Designing a nanobody against a Hyphomicrobium calcium-binding protein

An arginine near the end of the target chain stands out in this site, a long, positively charged side chain amid valine and isoleucines. The target is a calcium-binding protein from an unclassified Hyphomicrobium, possibly just one domain of it. All structures and effects here come from computational prediction, and real binding may differ.

Target sequence: MLDTDNDATVDLAEAKQAGAAVFDRLDSDKDGTLNVDELSGRLTKEEIEAGNPGHKDNLTRDQYLAIVDLRFKGVDSSHDQKLDIQELSSPSGESLVKLIVYRILI

Starting nanobody: QVQLVQSGGGLVQAGGSLRLSCAASVRIESALLVGWYRQAPGKQRELVADIDIFGRINYADSGKGRFTISRDNAKNTVYLQMNRLKPEDTAVYYCHALYLGRKMYEAWGQGTQVTVSS

A model of the two together, with the target as the first chain:
């Protein structure tokens, strides 16, 4: 019996599910997008534009989750598709955590 | 399943102090967030203070300068020291934590009444 990473890790599906919950909570007018002001402290204007080229300064739910996906993979230094507390508390992990935990901002 | 067991609280005169404790059944340093909320009668539950995994502390304006959150990882306990209490601080106080697991999940303490009399 191993208690290695099941109780103290997050996988990609969980990160995307948590990110979706953050998106939905931020989308107070329920228009399916978040603009620069709604994403303040989580993504810069430049990061938003990179995630939605041609749609200026907002993100759809799917585009937001694509950023979550990309950041998750960038934090996963062990390449086991799971992130532990050590990885999440790192500088690169902070960039992901601010997208998937509503209360955590820069 | 994570259990958060609260202690402390009670009746205190204005200007007094109380320390609330919240003991966790798992390691408290594994929480992405751990902190305190309160709910006064007829009001929504509101954040009082929390600590994130980066060690950053956030205080709501209502208690800033009077309240201090801390944690003791060896005891798996988070504390709220409340000084210079006012009747407006009267509420049920709840310990709250966001944990990792097979998925991220919230845990809430049972609540403790704090009553500040004038």
């Amino acid at each position: 019996m191993l208690d290695t990473d099941n109780d103290a890790t997050v996988d990609l599906a969980e990160a995307k599910q948590a990110g979706a919950a953050v998106f939905d909570r931020l989308d107070s007018d329920k228009d399916g997008t978040l603009n620069v002001d709604e994403l303040s402290g989580r993504l810069t204007k430049e990061e938003i534009e990179a995630g939605n080229p041609g749609h200026k300064d907002n993100l759809t739910r799917d585009q937001y989750l694509a950023i979550v996906d990309l950041r998750f993979k960038g934090v996963d230094s062990s390449h086991d598709q799971k992130l532990d507390i050590q990885e999440l508390s790192s500088p690169s992990g902070e960039s992901l955590v601010k997208l998937i935990v509503y209360r955590i901002l820069i | 399943q994570v259990q958060l067991v609260q202690s402390g609280g009670g009746l205190v005169q204005a200007g007094g102090s109380l320390r609330l404790s919240c003991a966790a059944s798992v390691r408290i340093e594994s929480a992405l967030l751990v902190g305190w909320y309160r709910q006064a009668p007829g009001k929504q539950r509101e954040l009082v203070a929390d600590i994130d995994i980066f060690g950053r502390i956030n205080y709501a304006d209502s208690g800033k300068g009077r309240f201090t959150i801390s944690r003791d990882n060896a005891k798996n306990t988070v504390y709220l020291q409340m000084n210079r209490l006012k009747p407006e601080d009267t509420a049920v106080y709840y310990c709250h934590a966001l944990y990792l697991g097979r998925k991220m999940y919230e845990a809430w303490g049972q609540g403790t009444q704090v009553t500040v009399s004038s």

Numbering runs sequentially along each chain, without an antibody scheme. Substitutions are always in the binder, and each mutant is built on and compared with the running best, initially the starting nanobody.

Suppose the budget covers only mutants that improve binding. Does D50→S + K103→H qualify? Binder D50 forms a salt bridge with target R103, and binder K103 rests against target E14. It does not; predicted binding goes down. No reliable pose emerges, perhaps because serine cannot supply the charge that paired with the arginine.

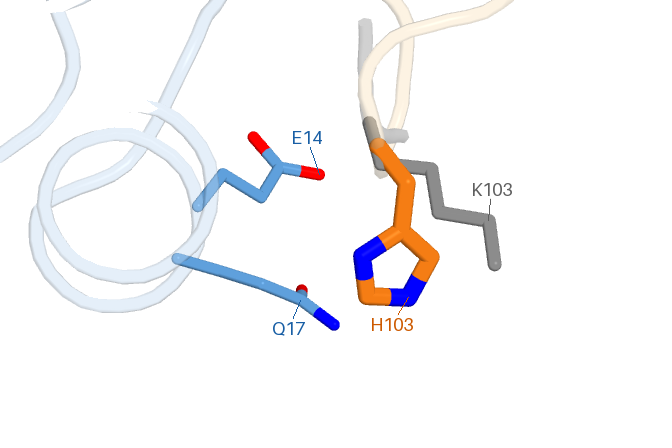
K103→H laid onto the earlier pose near target E14 and Q17, with the old side chain gray, the new one orange and target residues blue. Each close-up shows one of several predicted models, with close polar atoms joined by dashes; the text counts only contacts that most of the models share.

What does F54→L + R56→L do to target engagement? In CDR2, F54 lies against target S89, E94 and V97, while R56 pairs with target E94 and hydrogen-bonds to the backbone of target L105. Engagement is predicted to weaken. The binding geometry becomes uncertain, and losing a broad ring and a polar side chain together may be the cause.

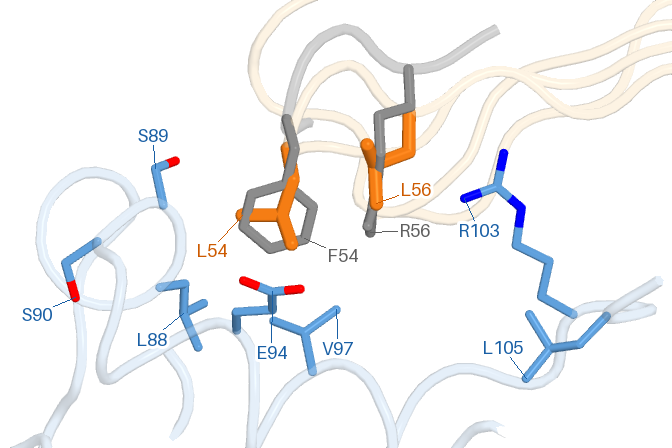
F54→L + R56→L near target S89, E94, V97 and L105.

What effect, if any, would you expect from L33→F + L100→G? Binder L33 touches target V101, R103 and I104, and binder L100 nestles among target A8, T9, V10, I85 and L88. Binding is expected to weaken. The complex cannot be placed reliably; glycine presumably leaves a greasy patch uncovered, though the bulkier phenylalanine may contribute.

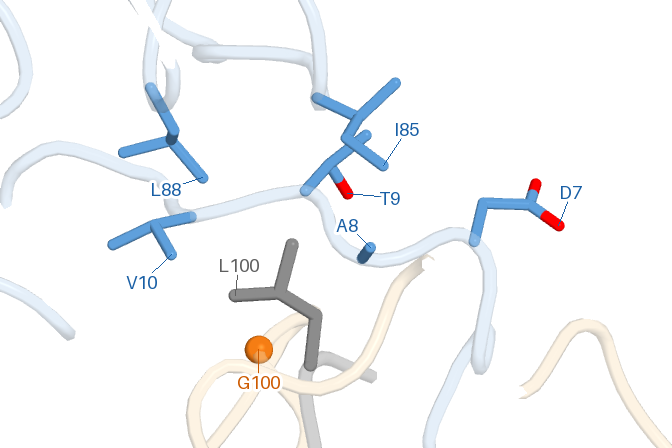
L100→G near target A8, T9, V10, I85 and L88.

A colleague thinks D50→S + D52→Y changes binding. Do you agree? Binder D50 pairs with target R103, and binder D52 touches target I104. Yes, predicted binding is poorer. There is no dependable pose, and removing two acids from around the arginine is a plausible explanation.

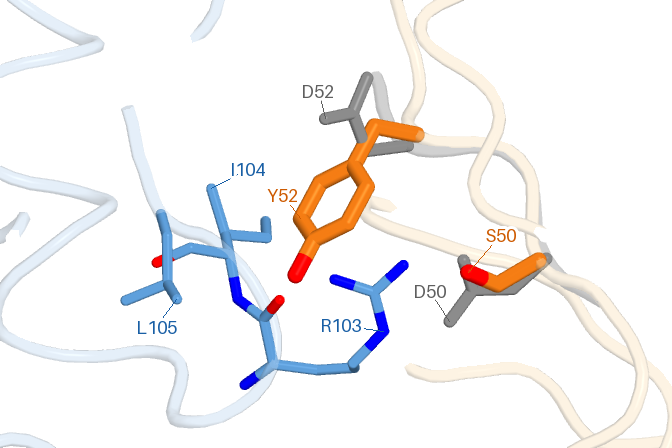
D50→S + D52→Y laid onto the earlier pose near target R103, I104 and L105.

Is F54→N + L100→K + G101→T worth making? Binder F54 covers target V97, binder L100 meets target V10, I85 and L88, and binder G101 grazes target T9. Probably not; binding is predicted to fall. No convincing arrangement appears, likely because two hydrophobic contacts turn polar at once.

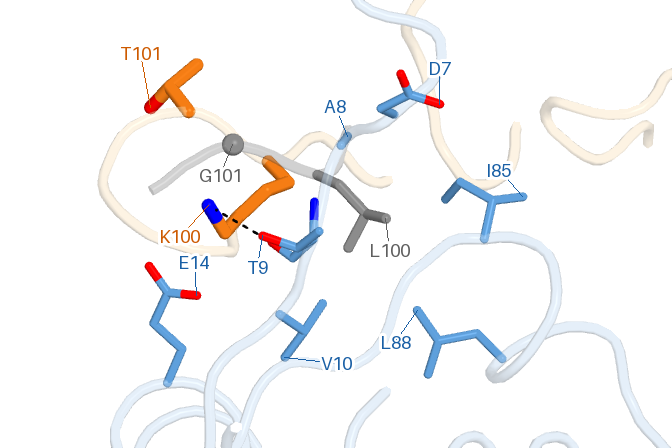
L100→K + G101→T near target T9, V10, I85 and L88.

Does the binder bind better with V26→F + R27→Y + R56→D? In CDR1, V26 and R27 have no lasting target contact, while R56 in CDR2 pairs with target E94. Yes, it is predicted to, and this mutant becomes the running best. The pose shifts: binder Y27 reaches target L2, binder L32 meets target V101, and binder D50 and D52 settle against target R103. A few contacts with target I104 and V101 are lost. Binder D56 makes a backbone hydrogen bond with target R103, although it sits near the like charge of target E94. Acids gathering around the arginine may outweigh that repulsion, but no single substitution can take the credit.

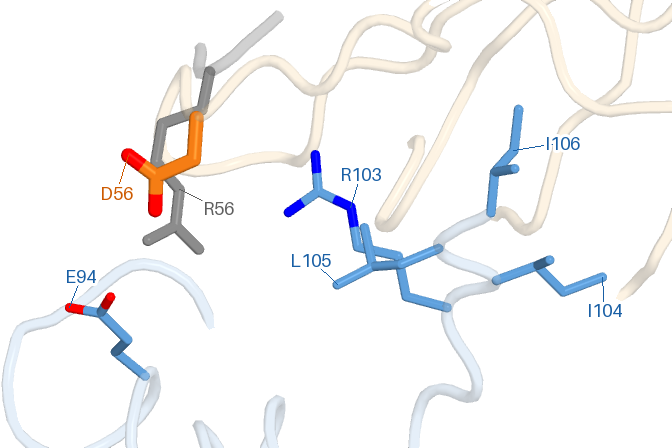
R56→D near target E94, R103 and I104.

Does S30→D + D56→G earn a place in the budget? Binder S30 touches target I85, and binder D56 has its backbone bond with target R103. It does not; predicted binding drops. Binder D30 still touches the isoleucine, but G56 loses steady contact and D50 packs less against the arginine. A flexible glycine may loosen CDR2, and an acid is a poor partner for isoleucine.

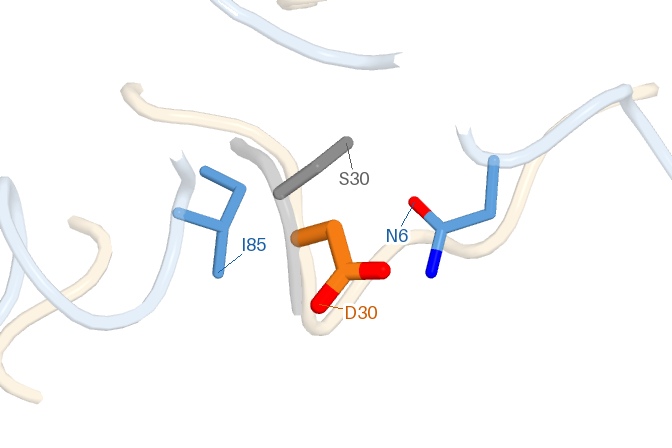
S30→D near target N6 and I85.

What follows for engagement from S30→D + D52→Y? Binder S30 sits on target I85, and binder D52 now forms a salt bridge with target R103. Weaker engagement is predicted. Binder Y52 spreads over target V97, V101 and R103, but the salt bridge goes, as does the backbone bond from binder D56. Extra packing apparently cannot cover those losses and the acid at binder position 30.

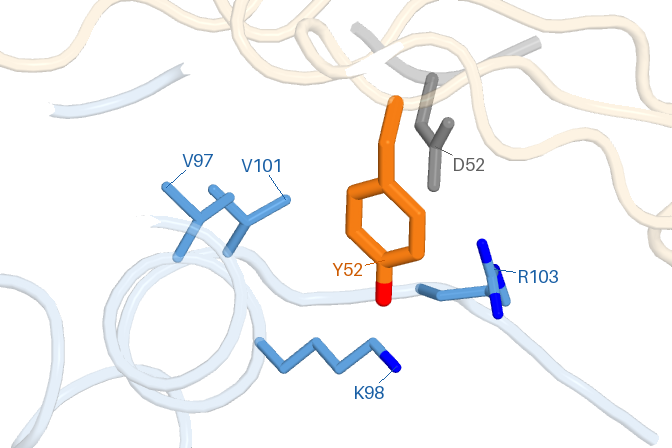
D52→Y near target V97, K98, V101 and R103.

What would you expect F26→R + Y27→S + I57→D to do? Binder F26 has no stable contact, Y27 leans on target L2, and I57 only brushes target R103. Probably nothing much; predicted binding is about the same, so the running best stays. Binder R26 gains a salt bridge with target D5 while S27 loses contact, which may amount to an even trade. Binder D57 remains peripheral.

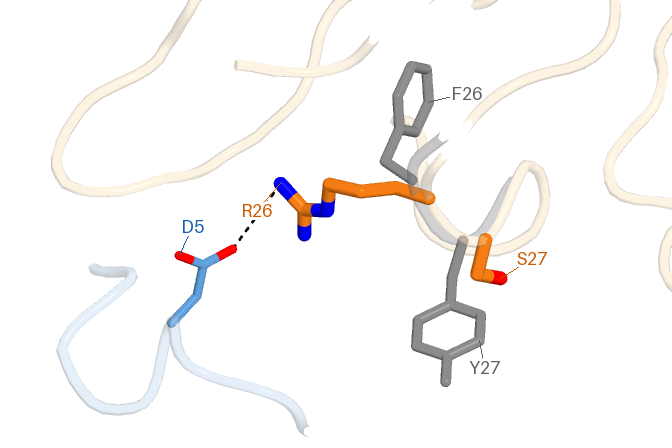
F26→R + Y27→S near target D5, with the old binder laid onto the new pose.

Would you agree with a colleague that L32→D + D56→S alters binding? Binder L32 rests on target V101, and binder D56 hydrogen-bonds with target R103. Yes, predicted binding is far poorer. No trustworthy pose remains. Burying a charge against valine is probably costly, and another acid near the arginine disappears too.

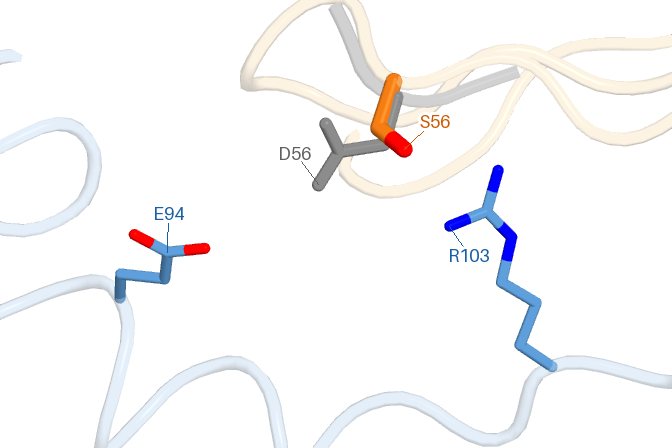
D56→S laid onto the earlier pose near target E94 and R103.

Is F26→V + L100→E + M104→S worth a try? Binder F26 lacks steady contact, L100 covers target A8, T9, V10 and I85, and M104 touches target A18. Probably not; a large fall in binding is predicted. The pose is unresolved, plausibly because CDR3 now offers polar groups to a largely nonpolar surface.

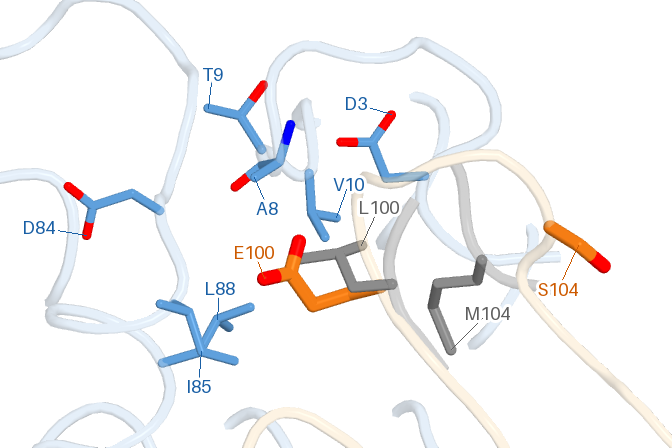
L100→E + M104→S near target A8, V10, I85 and L88.

Is binding better with S30→D + L33→V? Binder S30 contacts target I85, and binder L33 spans target V101 and R103. No, it is predicted to be worse. Binder D30 hardly reaches the isoleucine, the shorter V33 keeps only target V101, and binder M104 leaves target A18. Thinner packing is the likely reason.

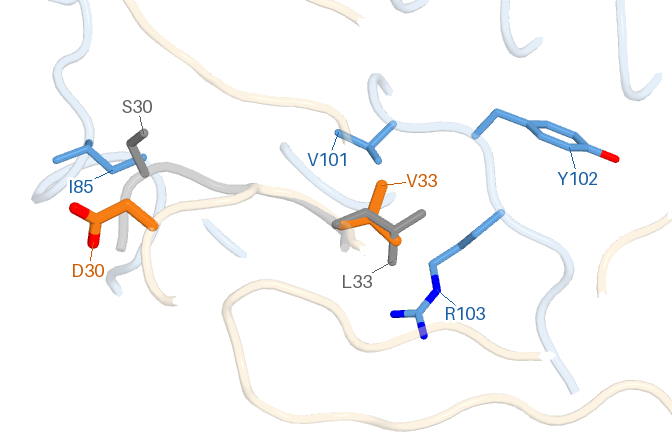
S30→D + L33→V near target I85, V101 and R103.

Would L33→R + F54→I qualify for the budget? Binder L33 lies against target V101 and R103, and binder F54 against target S89, E94 and V97. It would not; predicted binding drops sharply. No credible pose is found. The new arginine could repel the target's own, and isoleucine covers less surface than phenylalanine.

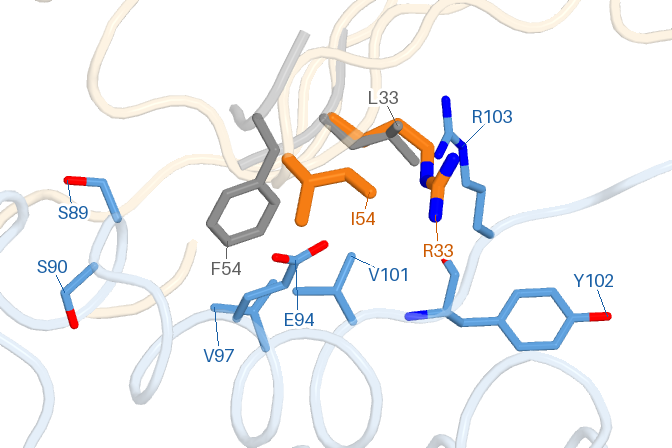
L33→R + F54→I laid onto the earlier pose near target E94, V97, V101 and R103.

How does engagement respond to S30→L + L98→F? Binder S30 touches target I85, while L98 in CDR3 only skims target V101 and Y102. Stronger engagement is predicted, making this the running best. Binder F98 presses on both residues, and binder Y27 adds target T4, though L30 merely grazes target I85 and D52 nears the like charge of target E94. Fuller hydrophobic packing may explain the gain, but the two substitutions cannot be separated.

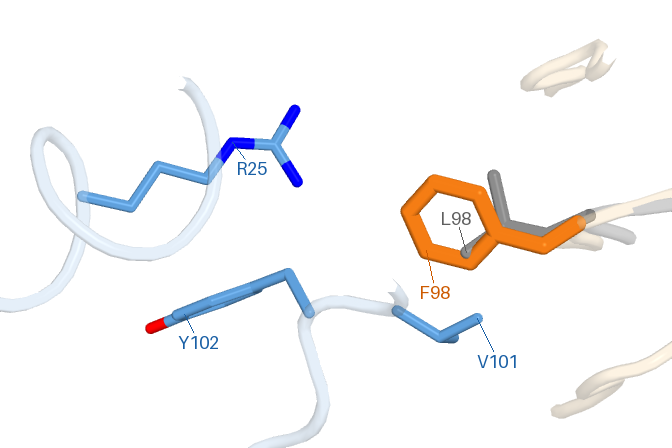
L98→F near target R25, V101 and Y102.

What, if anything, should D52→Y + N58→Y do to binding? Binder D52 pairs with target R103, and binder N58 hydrogen-bonds to the backbone of target I104. The prediction is that they weaken it. Binder Y52 contacts target V97, K98 and R103, and Y58 meets target L105, but both original polar links vanish, along with the backbone bond from binder D56. Again, rings seem a poor exchange for these interactions.

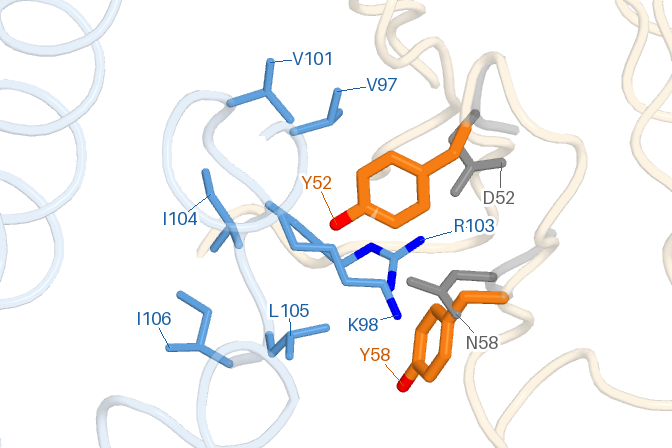
D52→Y + N58→Y near target V97, K98, R103, I104 and L105.

A colleague expects Y27→R + D56→R to shift binding. Is that so? Binder Y27 touches target L2 and T4, and binder D56 has both a backbone bond and a salt bridge with target R103. Yes, binding is predicted to be poorer. The arginines form salt bridges with target D5 and E94 respectively, and the backbone bond survives. These pairs are apparently worth less than the tyrosine's packing and the acid's pairing with target R103.

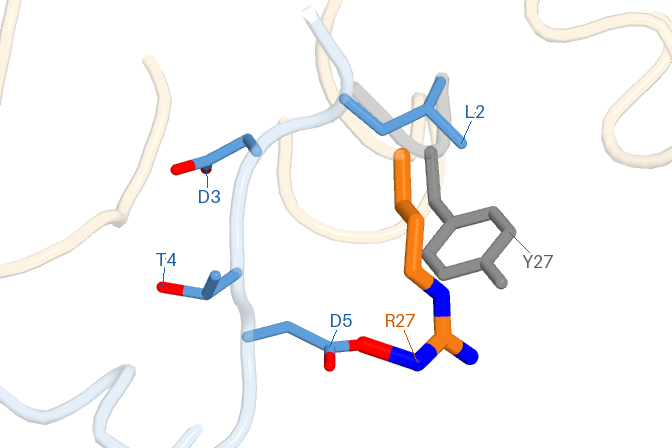
Y27→R near target L2, T4 and D5.

Is F98→I + K103→G worth it? Binder F98 lies on target V101 and Y102, and binder K103 scarcely reaches target E14. Probably, yes; a gain in binding is predicted, and this becomes the running best. Binder I98 keeps only target V101, but G103 makes a backbone-to-backbone hydrogen bond with target T9. Binder L30 gains target A8, and binder L32 and L100 gain target L88, while binder S25 loses a backbone bond with target D3. The smaller side chains may let CDR3 settle closer.

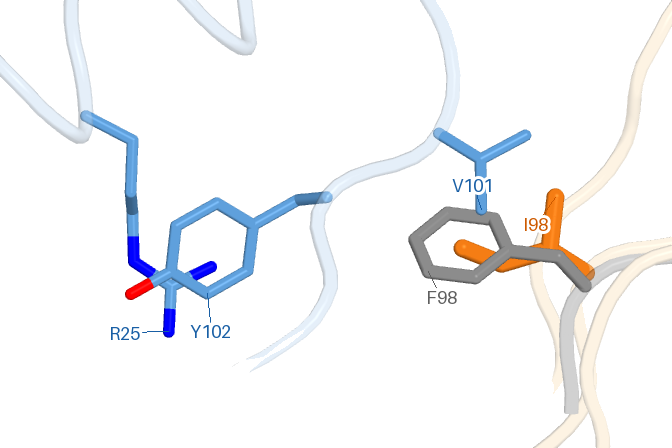
F98→I near target R25, V101 and Y102.

Does Y27→R + N58→Y give better binding? Binder Y27 now lies on target M1, L2 and D5 and hydrogen-bonds to the L2 backbone, while binder N58 lightly touches target R103, I104 and I106. No, predicted binding is worse. Binder R27 pairs with target D5 and Y58 meets target I104, but binder L32 leaves target L88. One salt bridge probably cannot replace the tyrosine's broad contact.

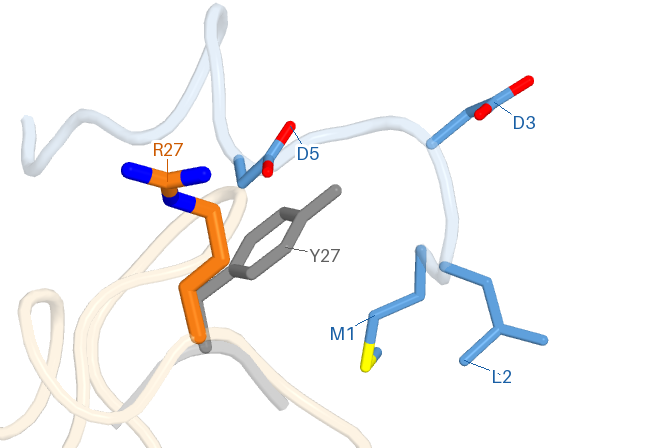
Y27→R near target M1, L2, D3 and D5.

The overall best carries V26→F + R27→Y + S30→L + R56→D + L98→I + K103→G. It is predicted to bind far better than the starting nanobody, with a confidently modelled interface.

Final nanobody: QVQLVQSGGGLVQAGGSLRLSCAASFYIELALLVGWYRQAPGKQRELVADIDIFGDINYADSGKGRFTISRDNAKNTVYLQMNRLKPEDTAVYYCHAIYLGRGMYEAWGQGTQVTVSS

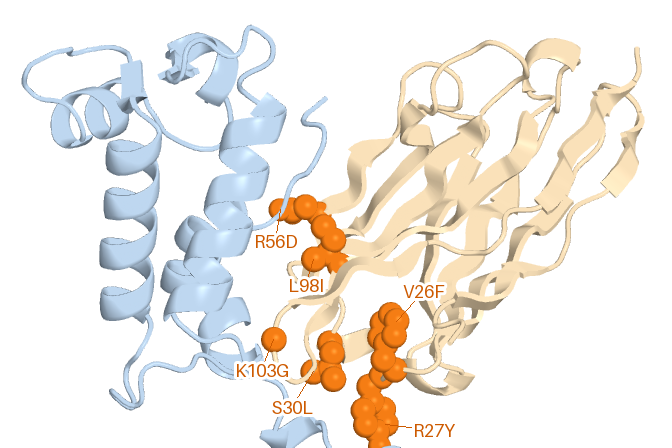
The final complex, with the target pale blue, the binder pale orange and side chains that differ from the start as orange spheres.

For this target, the predictions favor acids around target R103: aspartates at binder 50 and 52 for salt bridges, and at 56 despite nearby target E94. They favor hydrophobic cover elsewhere, with binder L100 on target V10, I85 and L88, binder F54 on target V97, binder L32, L33 and I98 around target V101, binder L30 by target A8 and I85, and binder M104 by target A18. Tyrosine at binder 27 suits the target's N-terminus, and glycine at binder 103 accompanies backbone pairing with target T9.

The predictions argue against charges at binder 30, 32, 33 and 100, against trading away the CDR2 acids or F54, and against giving up broad packing for a salt bridge with target D5. Every mutant combines substitutions, so these preferences are inferences, best supported where a pattern recurs.